Designing a minibinder against a Streptomyces pentapeptide repeat-containing protein

Target sequence: MPTDPRAAAALRAWADGTDTYLDVVRLDLSATDLSGADIALGLLCEADLRRARLIDTDLYRAHLEGAALDEADLTGATHDTASPARTWRPGSPTGERTSRP

Starting binder, 81 residues: GKSILEEFLEMYEKKKREAEELKKSGATEEEVNEFLKKQNNDYVKIQKLAEGESEETKDYMWNKHSEVLRIALEISREIRQ

Co-folded model of the target and the binder:
Amino acid sequence: MPTDPRAAAALRAWADGTDTYLDVVRLDLSATDLSGADIALGLLCEADLRRARLIDTDLYRAHLEGAALDEADLTGATHDTASPARTWRPGSPTGERTSRP
Amino acid sequence: GKSILEEFLEMYEKKKREAEELKKSGATEEEVNEFLKKQNNDYVKIQKLAEGESEETKDYMWNKHSEVLRIALEISREIRQ
């Protein structure tokens, strides 16, 4: 569970069915364990997902534009159609800093 | 009747105009967040209706939806700068 109360509330609203998709735009989910979660079609734009665990997470068509994924574990996640995160590279099991030329 | 793709394209053009208008209005970060949520709610509904379309058509619709979101997200980056 994330330590940010707004992020925790968003996860609860999604998990209990109040929201039909995960909505965590600009929220702090750093170091949060979302492994095995079905977050397809989620709205995670500009979320902080640094060090998050996303092992075997369904990210099909999730919106990750501008999200921070440094040191996140994306092993086995479905992400070939997800929107690009600022720091995420397809096929990487760990988030990697984007120092692009 | 109109096809799902035709209805989507009409909706997409309206949403793109709304995103550009949001940009011009000097929207707050909260207004941008509300706009993003509305677009995704609408897209989820359309995606269900489009399940019978080809993967190429569904990818095209996804990319257009993502474009609208990116326009709105540029507002937020400018606000934070």

The binder's second and third helices face target loops that mix hydrophobic and aromatic residues (Tyr21, Val25, Leu41, Leu43, Cys45, His63) with charged ones (Asp23, Arg26, Glu46, Arg61, Glu65). Every structure and outcome here is computed, not measured. Swaps are always in the binder, and each round is compared with the parent, the best design so far.

1. Helix 2's Leu36 rests on target Val25, Tyr43 grazes target Leu41 and Arg61, and Val44 packs on target Tyr21 and Leu41. Would L36A/Y43K/V44I strengthen binding? Prediction: No, it would weaken greatly. No reliable pose emerges. Lost hydrophobic surface may contribute, but no single swap can be blamed.

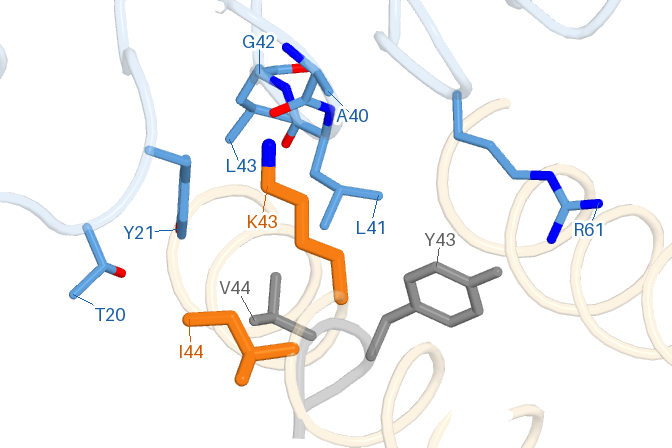
Y43K/V44I overlaid on the parent's pose near target Tyr21, Leu41 and Arg61, with old side chains gray, new ones orange and target residues blue. Each close-up shows one of several predicted models, with close polar atoms joined by dashes; a bond that most other predictions lack is treated as absent in the text.

2. Also on helix 2, Glu29 brushes target Arg26, Leu36 meets target Val25, and Lys37 forms a salt bridge with target Asp23. How does E29R/L36M/K37Y compare with the parent? Prediction: It probably does far worse. Its placement is uncertain; setting arginine near arginine while removing a salt bridge may be costly.

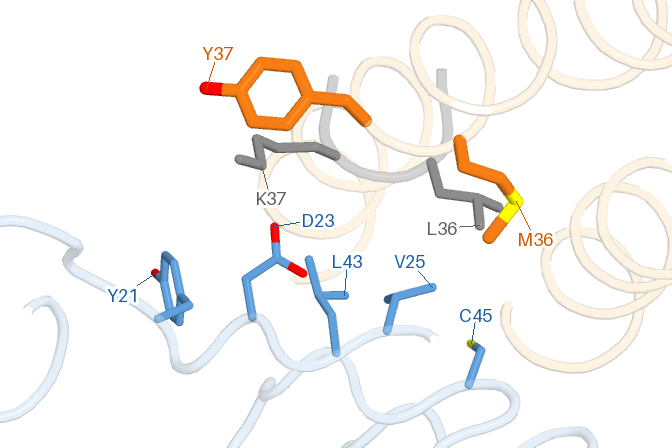
L36M/K37Y near target Tyr21, Asp23 and Val25.

3. Asn33 hydrogen-bonds to target Arg26, and helix 3's Trp62 lies against target Arg61 and His63. Does N33D/W62F gain binding? Prediction: No, it loses heavily. Without a dependable pose, there are no contacts to explain why.

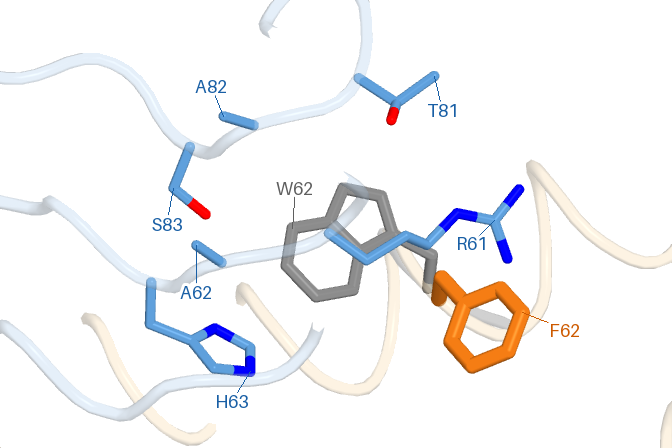
W62F overlaid on the parent's pose near target Arg61 and His63.

4. Glu29 and Leu36 sit by target Arg26 and Val25, while helix 3's Arg77 pairs with target Glu46. Would E29V/L36I/R77M tighten binding? Prediction: No, binding would be much weaker. The model finds no convincing complex. Methionine cannot replace the salt bridge, and β-branched residues suit helices poorly, so either could matter.

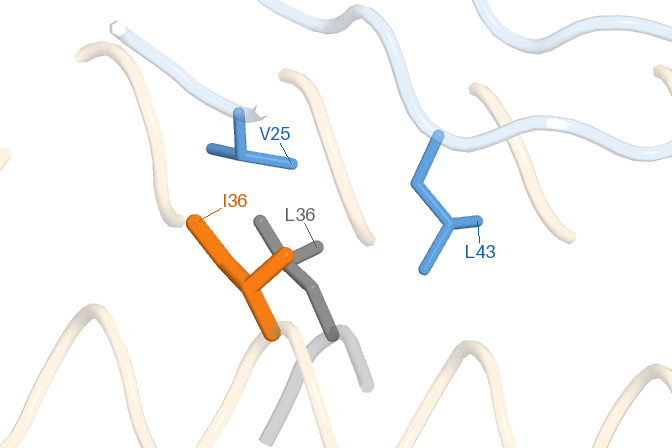
L36I near target Val25 and Leu43.

5. Lys37 pairs with target Asp23, Lys58 makes a backbone hydrogen bond with target Arg61, and Trp62 covers target Arg61 and His63. How does K37V/K58I/W62F fare? Prediction: It probably falls far below the parent. The pose is unresolved, as is each swap's share.

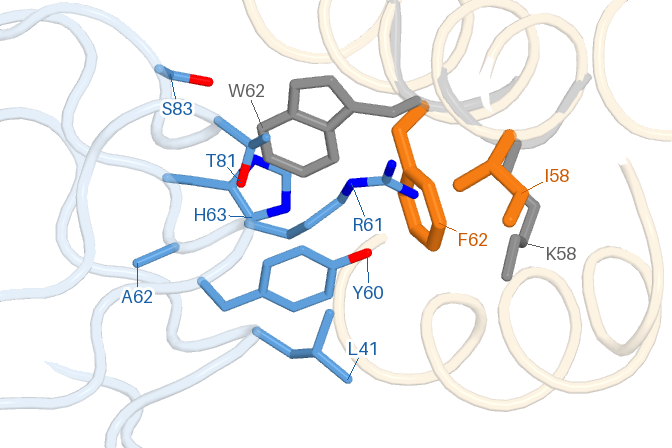
K58I/W62F overlaid on the parent's pose near target Tyr60, Arg61 and His63.

6. Besides Lys37's bridge to target Asp23, Arg70 skims target Glu65 and Ser76 hydrogen-bonds to target Arg26. Is K37I/R70K/S76E a gain? Prediction: No, it is a large loss. Glutamate might seem suited to arginine, but no trustworthy pose shows whether they meet.

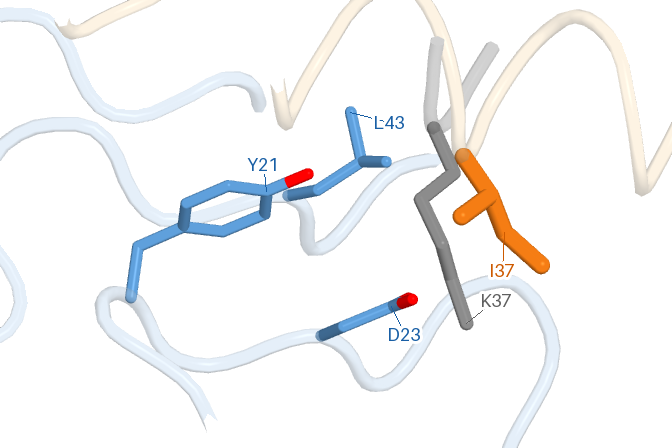
K37I overlaid on the parent's pose near target Tyr21 and Asp23.

7. Asn40 packs on target Tyr21 and Leu43 and hydrogen-bonds to target His63 and the Leu41 backbone. Gln47 touches target Leu41, and Trp62 target Arg61 and His63. Would N40H/Q47M/W62F bind more strongly? Prediction: Yes, much more strongly, and it becomes the parent. His40 keeps the backbone bond and adds packing on target His63. Met47 lies against target Arg61, and Phe62 extends to target Ala62, Ala82 and Ser83. Binder Glu55 now engages target Tyr60 and Arg61, though binder His65 loses a hydrogen bond. A snugger fit seems likely, but the credit is shared: W62F also appeared in two heavy losses.

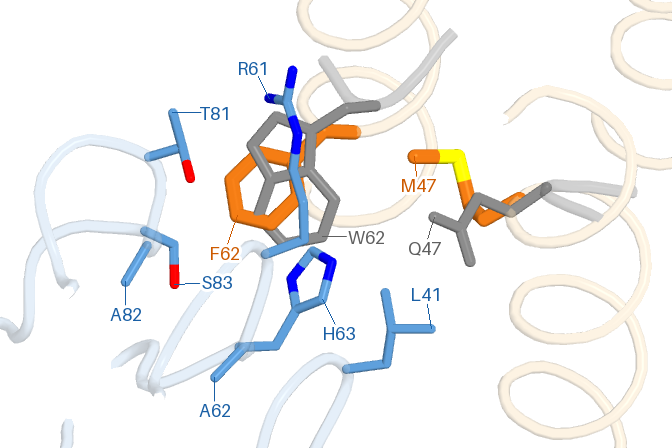
Q47M/W62F near target Leu41, Arg61, His63 and Ser83.

8. Helix 3's Leu73 packs on target Cys45 and Glu46. How does L73M compare? Prediction: It probably underperforms the parent. Methionine also reaches target Arg26, but binder His40 loses its packing on target His63. The longer chain may nudge the binder out of position.

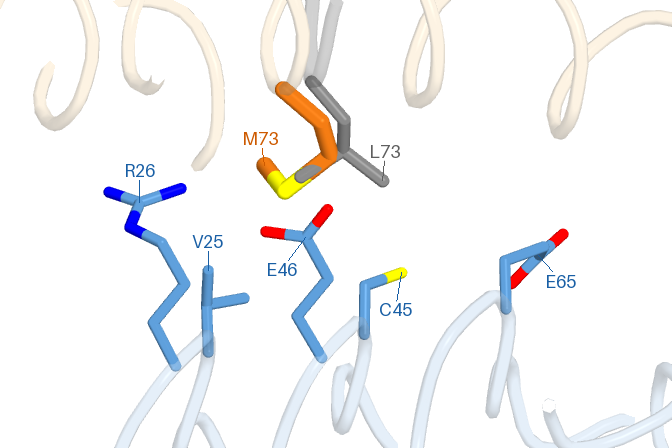
L73M near target Arg26, Cys45 and Glu46.

9. Asn33 hydrogen-bonds to target Arg26, and Arg70 leans on target Glu65. Does N33D/R70D gain binding? Prediction: Yes, and both swaps carry forward. Asp33 forms a salt bridge with target Arg26, while Asp70 scarcely reaches the target. The new charge pair is a plausible cause, though it is not isolated, and N33D belonged to a losing variant in round 3.

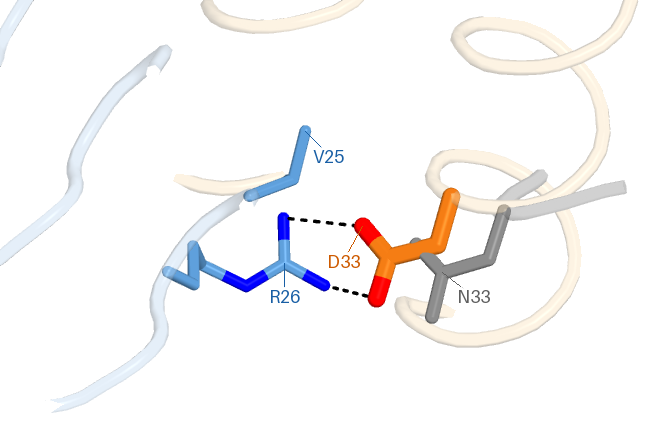
N33D near target Val25 and Arg26.

10. Phe62 packs on target Arg61, His63 and Ser83. Would F62L strengthen binding? Prediction: No, it would weaken sharply. Leucine keeps those neighbours and adds target Ala82, while binder Glu55 loses its hydrogen bond to target Tyr60. The contacts explain little; perhaps a flat ring fits better against arginine and histidine.

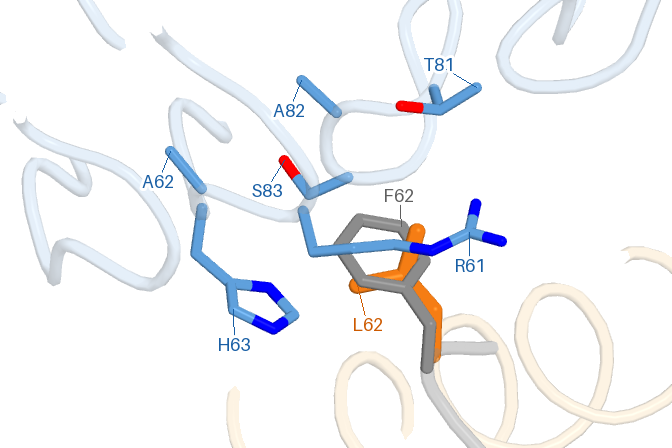
F62L near target Arg61, His63, Ala82 and Ser83.

11. Helix 2's Lys48 rests on target Leu41, and Leu73 on target Cys45 and Glu46. How does K48L/L73Y fare? Prediction: It probably trails the parent by far. Leu48 hardly reaches target Leu41, and Tyr73 trades target Cys45 for Gly66. Binder Tyr43 loses hydrogen bonds to target His63 and the Arg61 backbone, suggesting a disturbance beyond the swapped positions.

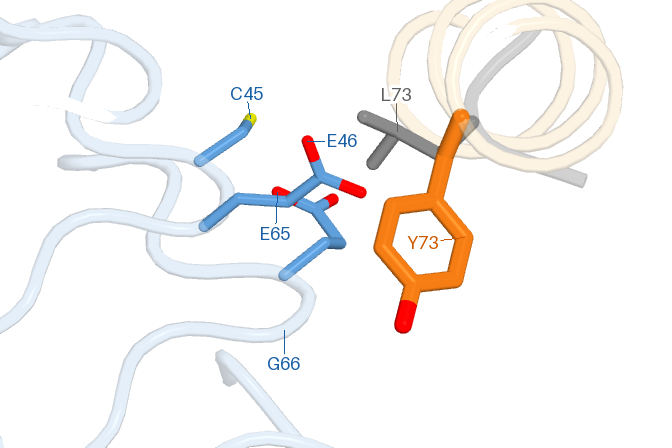
L73Y near target Cys45, Glu46 and Gly66.

12. His40 nestles among target Tyr21, Leu43 and His63, and Asp59 forms a salt bridge with target Arg61. Is H40N/D59N a gain? Prediction: No, it loses a great deal. Asn40 gives up target His63, Asn59 replaces the bridge with a hydrogen bond, and binder Tyr43 again loses its hydrogen bonds. Losing the ring, the charge or both could be responsible.

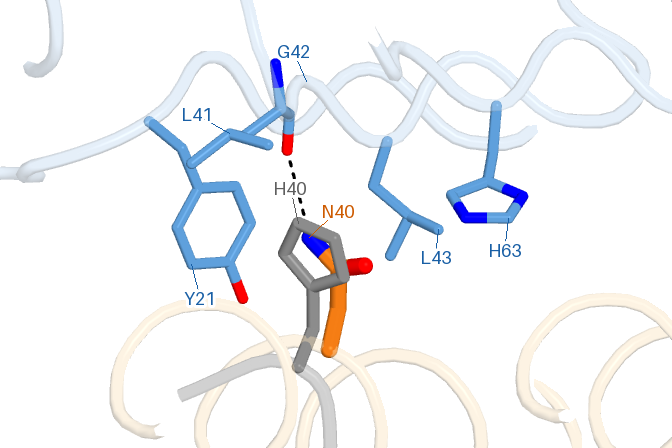
H40N near target Tyr21, Leu41, Leu43 and His63.

13. Lys37 pairs with target Asp23, His40 packs on target Tyr21, Leu43 and His63, and Asn41 packs on and hydrogen-bonds to target Tyr21. Would K37R/H40Y/N41P tighten binding? Prediction: No, binding would drop steeply. Arg37 keeps the bridge and Tyr40 adds contacts, but Pro41 nearly lets go of target Tyr21. Proline may distort helix 2, masking whatever the other swaps do.

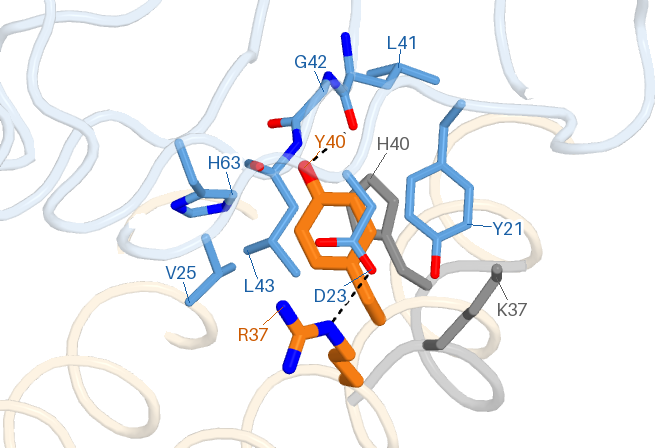
K37R/H40Y near target Tyr21, Asp23, Leu43 and His63.

14. His40 hydrogen-bonds to the target's Leu41 backbone, while Lys58 only brushes target Tyr60 and Arg61. How does H40I/K58W compare? Prediction: It probably performs far worse. No credible pose remains. Isoleucine's side chain cannot make that hydrogen bond, though tryptophan's bulk may also interfere.

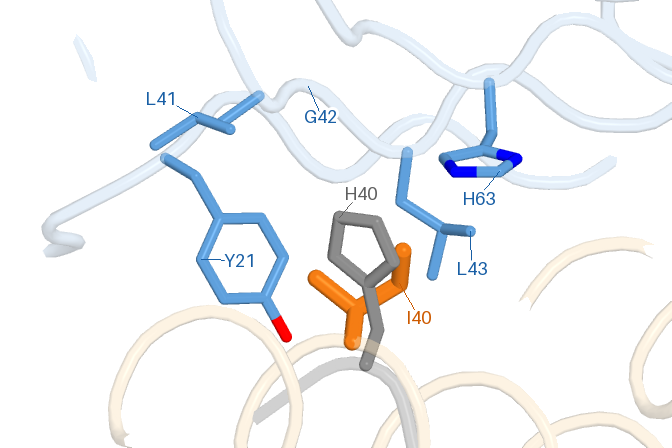
H40I overlaid on the parent's pose near target Tyr21, Leu41 and His63.

15. In this parent, Leu36 only grazes target Val25 and Leu43. Does L36M gain binding? Prediction: Yes, and it becomes the parent. Met36 packs on target Val25 and Cys45, and binder Leu69 settles against target Leu43. The longer, flexible chain probably fills a gap. The same swap was part of round 2's loss, with different companions and a different parent.

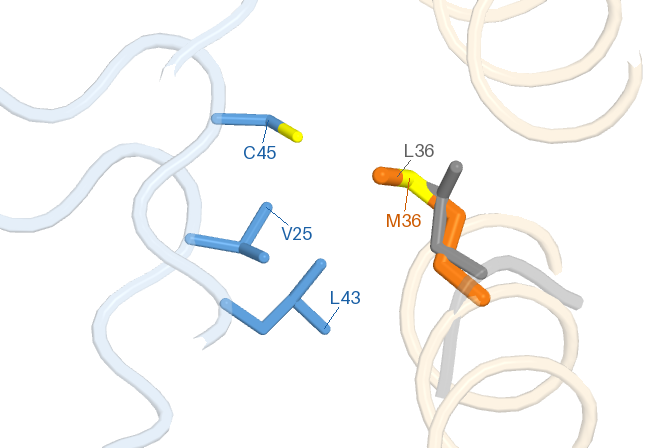
L36M near target Val25, Leu43 and Cys45.

16. Asn41 packs on and hydrogen-bonds to target Tyr21, while Arg80 pairs with target Glu46 but lies near the like-charged target Arg26. Would N41F/R80D strengthen binding? Prediction: No, it would weaken instead. Phe41 has only a backbone hydrogen bond to target Tyr21, Asp80 finds no lasting partner, and binder Met36 and Leu69 lose packing. These losses apparently outweigh any relief from repulsion.

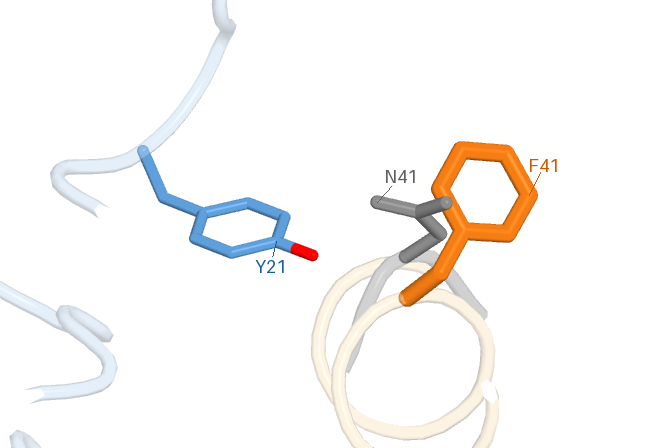
N41F beside target Tyr21.

17. Lys37 now bridges to target Asp19 and Asp23 and packs on target Tyr21. How does K37V fare? Prediction: It probably matches the parent, which stays. Valine makes only glancing contacts, so the neutral result is surprising. These bridges may add little net strength, perhaps because water competes for the charges.

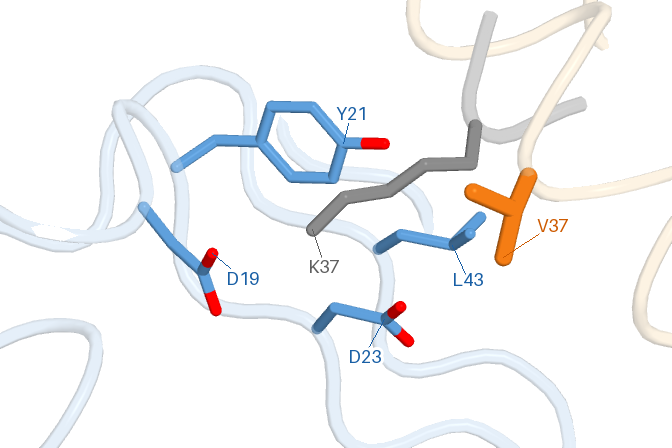
K37V near target Asp19, Tyr21 and Asp23.

The best design comes from round 15 and carries N33D/L36M/N40H/Q47M/W62F/R70D. It is predicted to bind far better than the start, with a confidently modelled interface.

Final binder: GKSILEEFLEMYEKKKREAEELKKSGATEEEVDEFMKKQHNDYVKIMKLAEGESEETKDYMFNKHSEVLDIALEISREIRQ

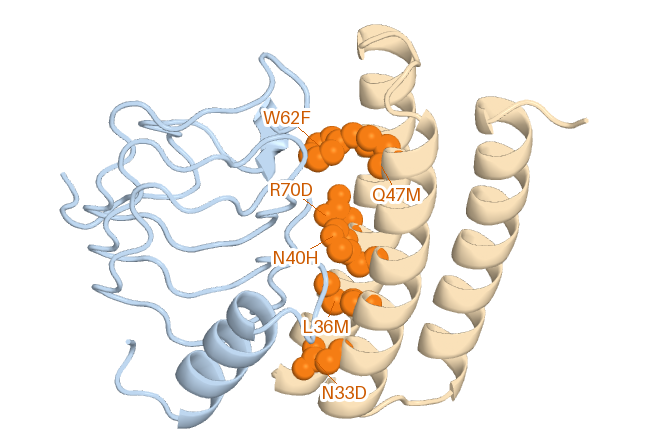
The final complex, with the target pale blue, the binder pale orange and side chains that differ from the start as orange spheres.

What does this target want? The predictions favor close packing around target Tyr21, Leu41, Leu43, Arg61 and His63, supplied by a binder histidine at 40 that also bonds to the target backbone, and by Asn41, Tyr43, Val44, Met47 and Phe62. Single swaps give the clearest guidance: phenylalanine over leucine at binder position 62, methionine over leucine at 36, and leucine over methionine at 73.

With less certainty, the predictions favor acidic binder residues facing target Arg26 (position 33) and Arg61 (55 and 59), and arginines at 77 and 80 facing target Glu46. Binder position 37 tolerates losing its charge in the final design. The predictions argue against proline within helix 2, against giving up the hydrogen bond at binder position 40, and against assuming that more contacts mean tighter binding.